The target is a bacterial metallopeptidase family protein.

Target sequence: MAEGRGERIVATLDLETFTRLAGAIADELPPRLLRDLNGGISVLPGKKRDGKYYLMGEYIEDPVLGKVIFIHYGSFREILGNAPVEEWEEELRETIVHELRHHVESLAGVDDLSVEEEEELAAEEEENGASSG

Starting nanobody (numbered sequentially, like the target, rather than by an antibody scheme): QVQLVESGGGLVQAGGSLRLSCAASGFTSNKLVLYWYRQAPGKEREWVAAILLPGDITEYADSVKGRFTISRDNAKNTVYLQMNSLKPEDTAVYYCYVYNGRDYWGQGTQVTVSA

The two are predicted to dock like this:
């Protein structure tokens, strides 16, 4: 078995554990941030590319699915692989919060994000060390 | 009462087909991802296919793409896994799984593919 081949990568988190973690993170977030997210947060198993980059998450407004956040497990697997579980959790939390900011900003639409919402988002971003996108 | 019940497993020769069913009931959300997993003897459980409801967005593990199709019955809370061109390495217990505040696993259905 050749070292460095991506054919058989042992990921630190499998899909069901990752899915459970995403749910736990969402349950810890301030409920106000999740208001009107009627499509919820859905973990999809595959990877998704945008050019050279893997998309870890995305926020979508869809006529059928509603306002939904997708989390792409396969992209996490490609980027993180056998990294420690703490890095997986940090990246997942950062991804969820990042997409959730898109949702909250979309709801505002007219630059009327409440002081509470902005403070809650900033607190979640600081906790995760997310000063960059 | 949340329940997932698999059915449709059995013994089939290589090259054959089977259709598995997952009857899902008791969920309070109409938006969820239902996953099929499988576990072969002595191996870790692995994901096979997933469907997002509604909208029916589907995804497949590389090992089954082009051979397996996940779908649902619009009139029922039932998700299907159509398995074609079966190989001995597809032999496993197949489970359906949903996360909705907590894990829900079905009891599993055995699929055995003989050479």
């Amino acid at each position: 078995m050749a070292e460095g081949r991506g054919e058989r990568i042992v990921a630190t988190l499998d899909l069901e554990t990752f899915t459970r973690l995403a749910g736990a993170i969402a349950d810890e977030l301030p409920p106000r941030l999740l208001r009107d997210l009627n499509g919820g947060i859905s973990v999809l198993p595959g990877k998704k590319r945008d050019g050279k980059y893997y998309l870890m998450g995305e926020y979508i407004e869809d006529p059928v699915l509603g306002k939904v956040i997708f989390i792409h497990y396969g992209s996490f697997r490609e980027i993180l692989g056998n990294a420690p579980v703490e890095e997986w959790e940090e990246e997942l939390r950062e991804t969820i919060v990042h997409e959730l900011r898109h949702h909250v900003e979309s709801l505002a639409g007219v630059d009327d994000l409440s002081v509470e919402e902005e403070e809650e988002l900033a607190a979640e971003e600081e906790e995760n060390g997310a000063s960059s996108g | 009462q949340v329940q997932l019940v698999e059915s449709g497993g059995g013994l089939v020769q290589a090259g054959g087909s089977l259709r598995l069913s997952c009857a899902a009931s008791g969920f309070t959300s109409n938006k969820l991802v239902l996953y099929w997993y499988r576990q072969a003897p002595g191996k870790e459980r692995e994901w096979v296919a997933a469907i997002l409801l509604p909208g029916d967005i589907t995804e497949y593990a590389d090992s089954v793409k082009g051979r397996f199709t996940i779908s649902r019955d619009n009139a029922k809370n039932t998700v299907y896994l159509q398995m074609n061109s079966l190989k001995p390495e597809d032999t496993a217990v197949y489970y359906c799984y949903v996360y909705n505040g907590r894990d829900y696993w079905g009891q599993g259905t055995q699929v055995t593919v003989s050479a």

All structures here are predicted, and every effect is judged from the modelled interface rather than measured.

The first variant is Y35E+G55V. The nanobody's Tyr35, in CDR1, rests against target Leu15 and Pro45 and hydrogen-bonds to the backbone of Val43, while its Gly55, in CDR2, only grazes target Val64 and Leu65. The variant ranks far worse, with no reliable pose, so the starting design remains the template. Putting a charge on a nonpolar patch could be costly, though the two edits aren't separated here.

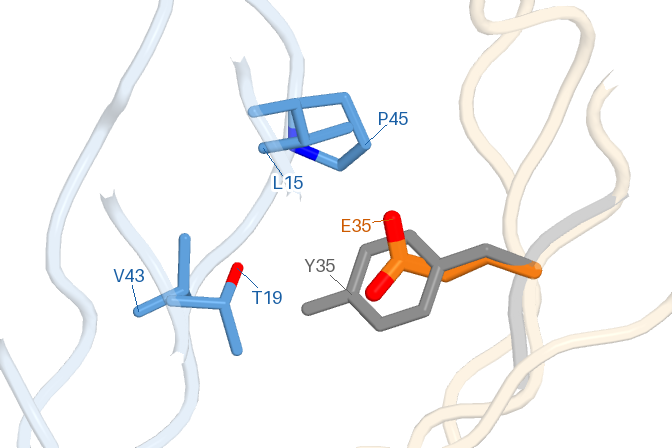
Y35E overlaid on the template's pose near target Leu15, Val43 and Pro45, with the old side chain gray, the new one orange and target residues blue. Throughout, dashed lines are the polar contacts of just the one model drawn; only those that persist from model to model count as bonds in the text.

Y99P+D103P changes two CDR3 residues facing a target helix. Tyr99 lies across its Thr19, Arg20 and Gly23, and Asp103 forms a salt bridge with Arg20. The pair is predicted to be severely damaging, and no trustworthy complex emerges. Prolines remove both the ring and the charge, and may also distort the loop.

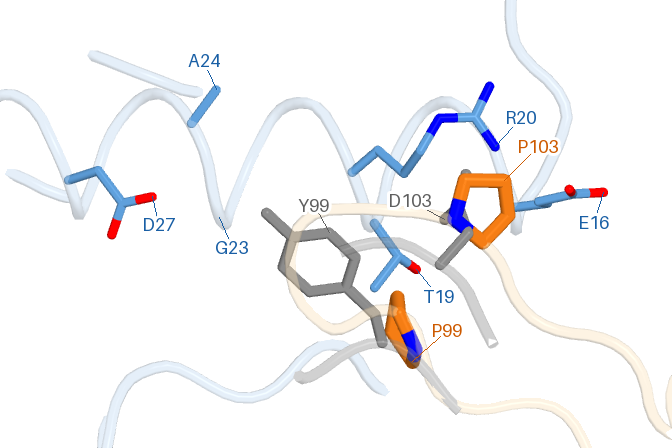
Y99P+D103P beside target Thr19, Arg20 and Gly23.

K31V+G55D+Y99R+D103E touches all three loops. Besides Gly55, Tyr99 and Asp103, it replaces the nanobody's Lys31, which contacts target Gly39 and hydrogen-bonds to the backbone of Leu65. It comes out far behind in the prediction, without a dependable pose. Arg99 might be repelled by the target's Arg20, but any of the edits could contribute.

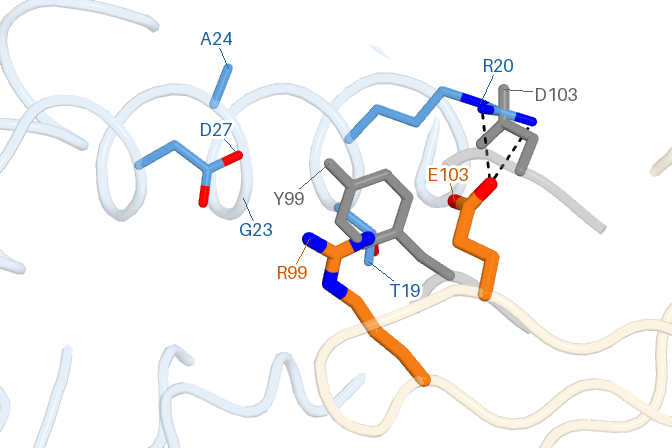
Y99R+D103E near target Thr19, Arg20 and Asp27.

E59I is a single edit in CDR2, where Glu59 leans on target Pro45 and hydrogen-bonds to the backbone of Gly46. It is predicted to impair binding badly, and the nanobody can't be placed with confidence. A branched hydrocarbon probably suits this stretch of target backbone less than a flexible side chain with a polar tip.

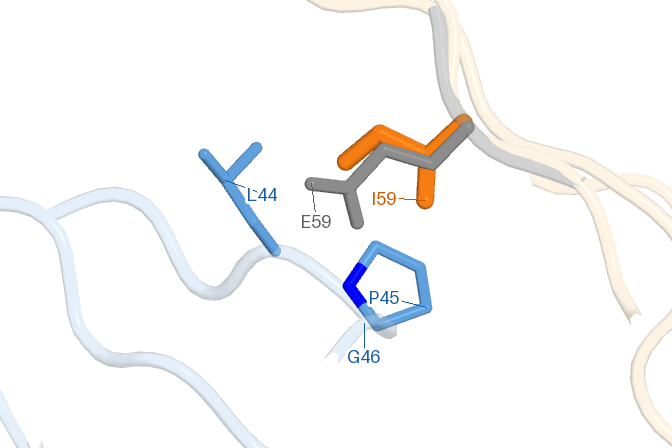
E59I overlaid on the template's pose by target Leu44, Pro45 and Gly46.

Y35W enlarges the ring that sits on target Leu15 and Pro45 and bonds to Val43. This variant ranks worse. Trp35 keeps both nonpolar contacts but loses the hydrogen bond. Elsewhere, the nanobody's Trp47 leaves target Leu15 and its Lys31 loses the bond to Leu65, although its Ile57 now reaches Leu65. Tyrosine's hydroxyl probably matters, and the extra bulk may shift the fit.

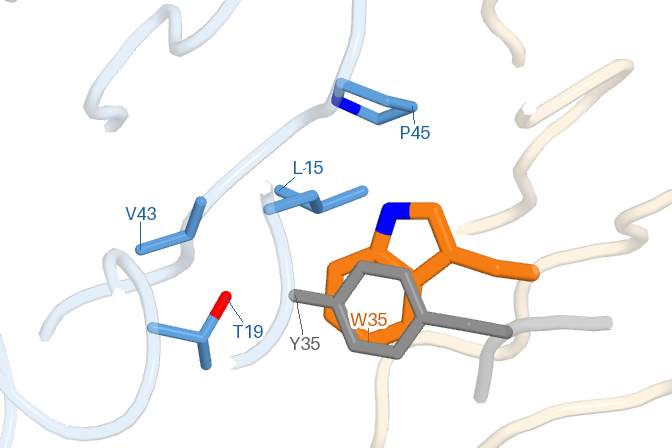
Y35W among target Leu15, Thr19, Val43 and Pro45.

Next is L52A+I57M+Y97F+Y99E. In CDR2, Leu52 touches target Leu65 and Phe70, and Ile57 also touches Phe70. In CDR3, Tyr97 meets target Glu16 and Tyr99 covers the helix. The combination underperforms heavily in silico and gives no credible pose. Trimming Leu52 and swapping the ring at 99 for an acid could each cost nonpolar contact, but neither is isolated.

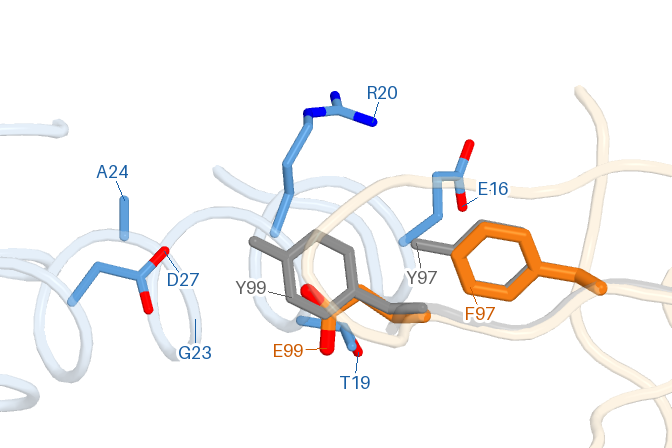
Y97F+Y99E overlaid on the template's pose near target Glu16, Thr19 and Arg20.

K31L+Y35L+A50Y+Y97H replaces Lys31 and Tyr35, both bonded to target backbone, along with Ala50 of CDR2, which touches target Pro45, and Tyr97, beside target Glu16. It ranks far worse, and its placement is uncertain. Leucine side chains cannot hydrogen-bond, and a tyrosine may not fit in alanine's space, so there are several plausible causes.

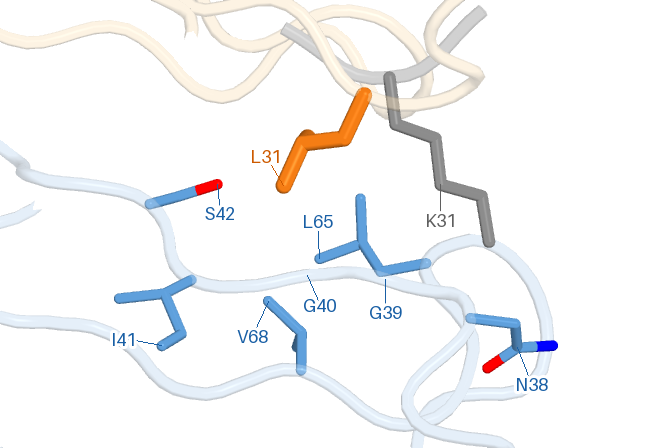
K31L overlaid on the template's pose near target Gly39, Ser42 and Leu65.

E59Y+Y99W puts larger aromatics in place of Glu59, at target Pro45 and Gly46, and Tyr99, on the target helix. The prediction leaves it far behind, with no convincing complex. Crowding at either site is possible, though there are no contacts to check that against.

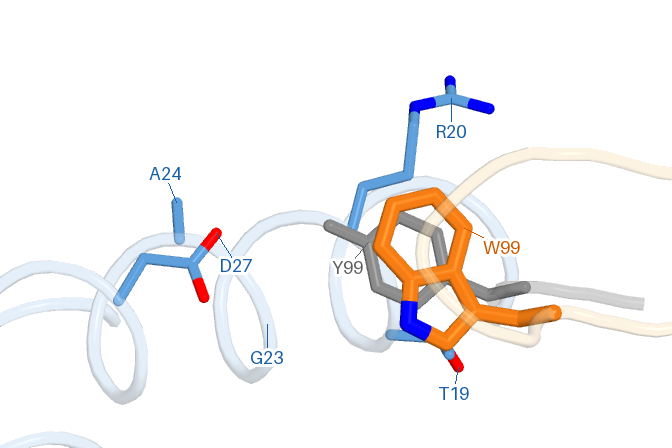
Y99W against target Thr19, Arg20 and Gly23.

V33N alters a CDR1 residue that only brushes the target strand at Ser42, Val43 and Leu44. It is predicted to be highly damaging, leaving no reliable pose. Such light contacts don't explain so large an effect. Perhaps an amide is poorly satisfied in that sheltered spot, or valine helps hold the nanobody's own shape.

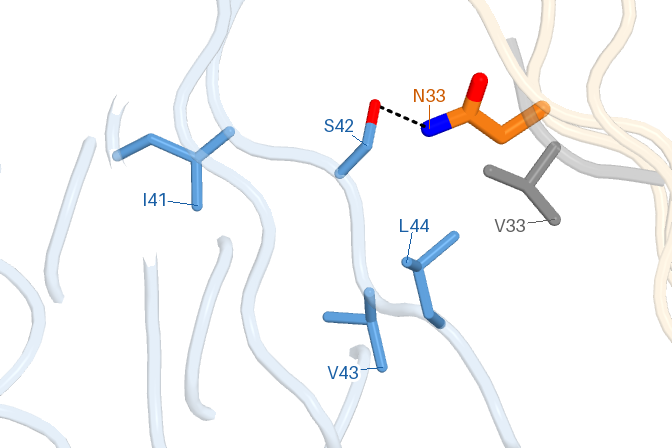
V33N facing target Ile41, Ser42, Val43 and Leu44.

Y99H puts a smaller, more polar ring where Tyr99 spans target Thr19, Arg20 and Gly23. It underperforms the template in silico. His99 still touches Thr19 and Arg20 but no longer reaches Gly23. Glycine leaves a flat patch on a helix, which a six-membered ring probably covers better.

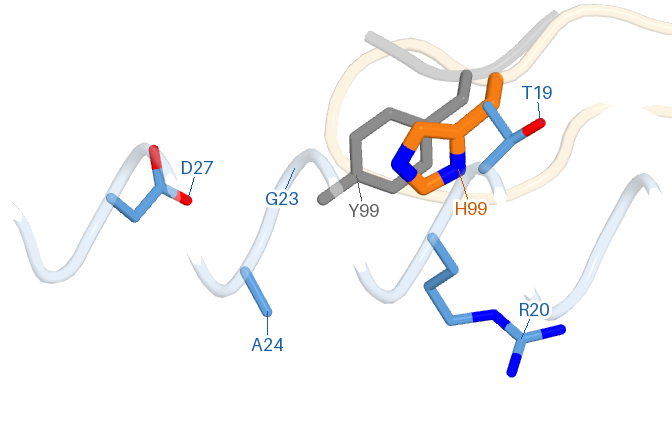
Y99H beside target Thr19, Arg20 and Gly23.

K31I+I57E replaces Lys31, next to target Gly39 and Leu65, and Ile57, which lies on target Phe70. The pair is predicted to impair binding severely, and no pose can be trusted. Losing a polar group at 31 and placing a charge against a phenyl ring are both possible explanations.

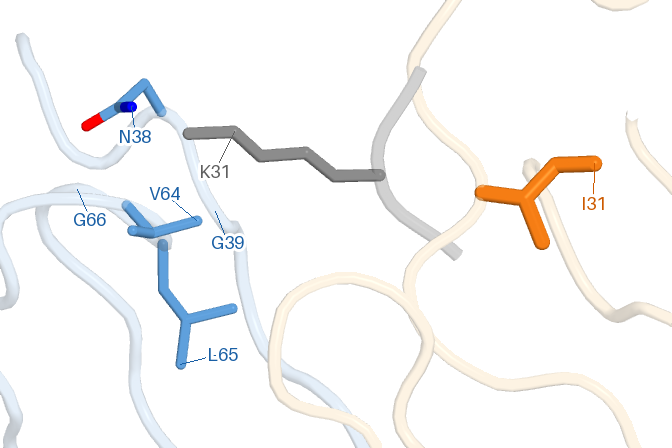
K31I near target Asn38, Gly39 and Leu65.

Y99F+N100I removes the hydroxyl from the ring on target Thr19, Arg20 and Gly23 and changes the neighboring Asn100, which has no consistent target contact. This variant ranks far better and becomes the template. Phe99 keeps the same partners, Ile100 makes no lasting contact either, and the nanobody's Asp103 now sits near the like-charged target Glu16. These contacts don't account for the gain. A less polar ring or a better-shaped CDR3 might, but the credit belongs to the pair.

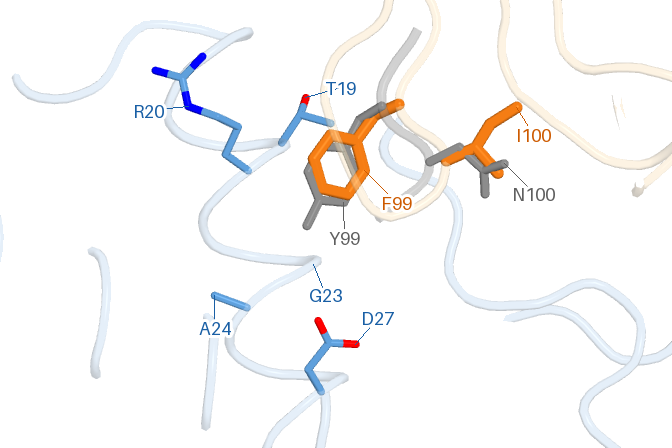
Y99F+N100I near target Thr19, Arg20 and Gly23.

On that template comes A50R+L52V+G55M+D103K. The nanobody's Ala50 touches target Pro45, Leu52 lies on Leu65 and Phe70, Gly55 skims Val64 and Leu65, and Asp103 pairs with Arg20. It ranks far worse, with no dependable pose. Lys103 would turn a salt bridge into repulsion and Arg50 could crowd Pro45, though the blame can't be divided.

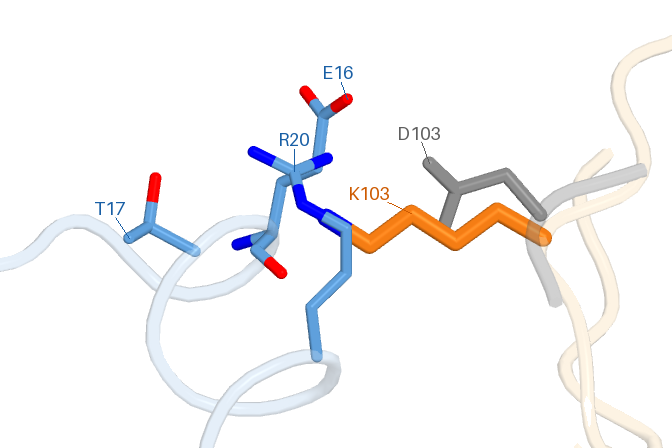
D103K overlaid on the template's pose by target Glu16, Thr17 and Arg20.

S29G+K31Q+L53I+G55V edits CDR1 and CDR2. Ser29 and Leu53 have no consistent target contacts. In this template Lys31 only grazes target Asn38, Gly39, Leu65 and Gly66, and Gly55 is just within reach of Val64 and Leu65. The set comes out ahead in the prediction and is carried forward.

Gln31 hydrogen-bonds to target Ser42 and the backbone of Gly39 and touches Leu65, while Val55 settles onto Val64 and Leu65. Gly29 and Ile53 stay clear of the target. The nanobody's Tyr37 gains packing on target Glu16, while its Ile57 leaves Phe70 and its Glu59 leaves Pro45. The new bonds and nonpolar contact are the likeliest sources of the gain, though no edit is isolated. Since G55V is tolerated here, Y35E becomes the stronger suspect in the first variant.

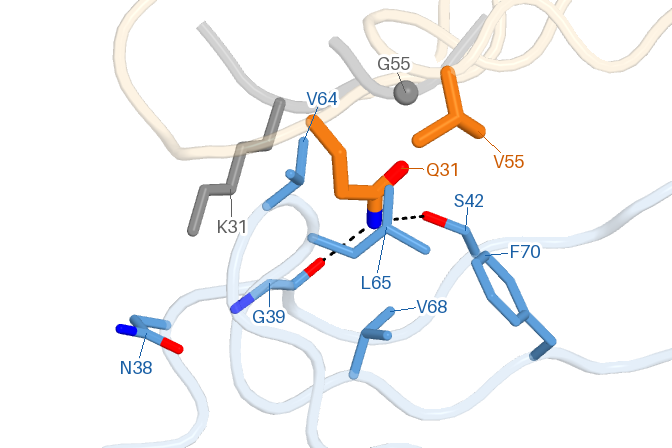
K31Q+G55V among target Gly39, Ser42, Val64 and Leu65.

D103E lengthens the acid that pairs with target Arg20 and lies near Glu16. It is predicted to improve binding and joins the template. Glu103 keeps the salt bridge and the like-charged neighbor. The nanobody's Asn30 gains contact with target Gly66 and its Glu59 returns to Pro45, while its Gln31 slips off Leu65. The extra methylene may allow a more relaxed ion pair. This also suggests that the other edits were the trouble in K31V+G55D+Y99R+D103E, although that used a different template.

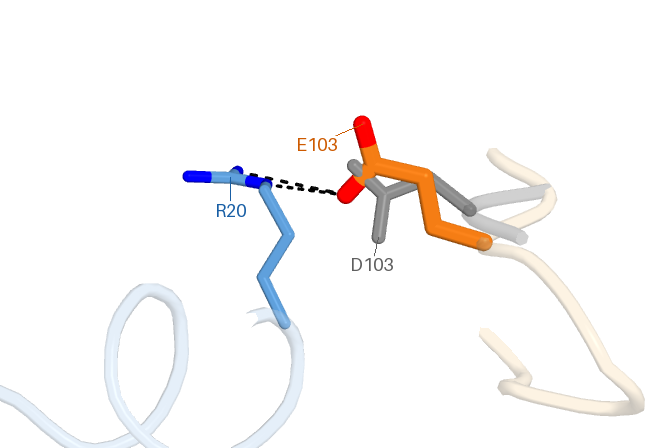
D103E with target Arg20.

E59V shortens the side chain now lying along target Pro45 and Gly46. In silico it underperforms by a wide margin and yields no credible pose. Together with E59I, this suggests that branched nonpolar residues fit this position poorly, whether because of their shape or the missing carboxylate.

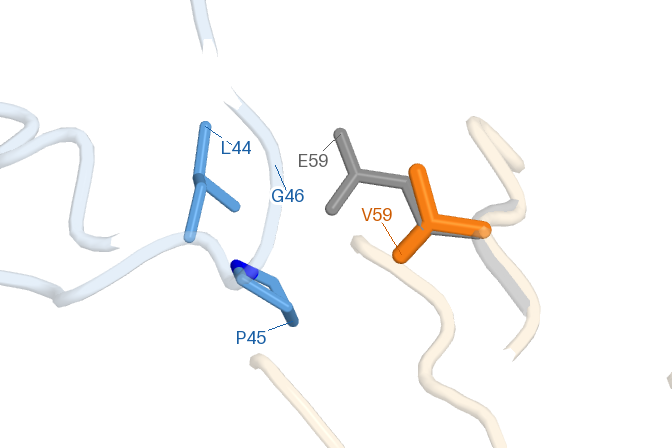
E59V overlaid on the template's pose by target Leu44, Pro45 and Gly46.

The best design overall carries S29G+K31Q+L53I+G55V+Y99F+N100I+D103E. It ranks far better than the start, and its interface is predicted with confidence.

Final sequence: QVQLVESGGGLVQAGGSLRLSCAASGFTGNQLVLYWYRQAPGKEREWVAAILIPVDITEYADSVKGRFTISRDNAKNTVYLQMNSLKPEDTAVYYCYVFIGREYWGQGTQVTVSA

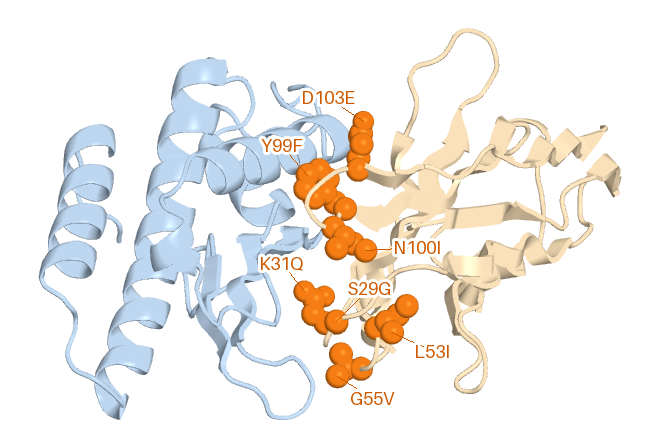
The final complex, with the target pale blue, the nanobody pale orange and side chains that differ from the start as orange spheres.

Against the target's helix, the predictions favor a six-membered aromatic ring at nanobody position 99, covering Thr19, Arg20 and Gly23, and an acid at 103 to pair with Arg20. Glutamate does better there than aspartate, and the best ring is phenylalanine, tested only together with Ile100. The framework residues Tyr37, Arg45 and Trp105 surround target Glu16 in the final model, but were never varied.

Around target Leu15 and Pro45, the predictions favor keeping the nanobody's Tyr35, which offers both a ring and a hydrogen bond to Val43, along with Val33 by Leu44 and Glu59 along Pro45 and Gly46. Toward target Gly39 and Ser42, the preferred set has a neutral hydrogen-bonding glutamine at 31, while nonpolar Leu52, Pro54 and Val55 cover the target's Phe70, Val64 and Leu65.

The clearest things to avoid, each predicted to be damaging on its own, are asparagine at 33, tryptophan at 35, isoleucine or valine at 59, and histidine at 99. Prolines in CDR3, large residues at 50, nonpolar residues at 31, charges at 35, 57 or 99, and lysine at 103 appear only in combinations that rank far worse, so the case against each is less certain.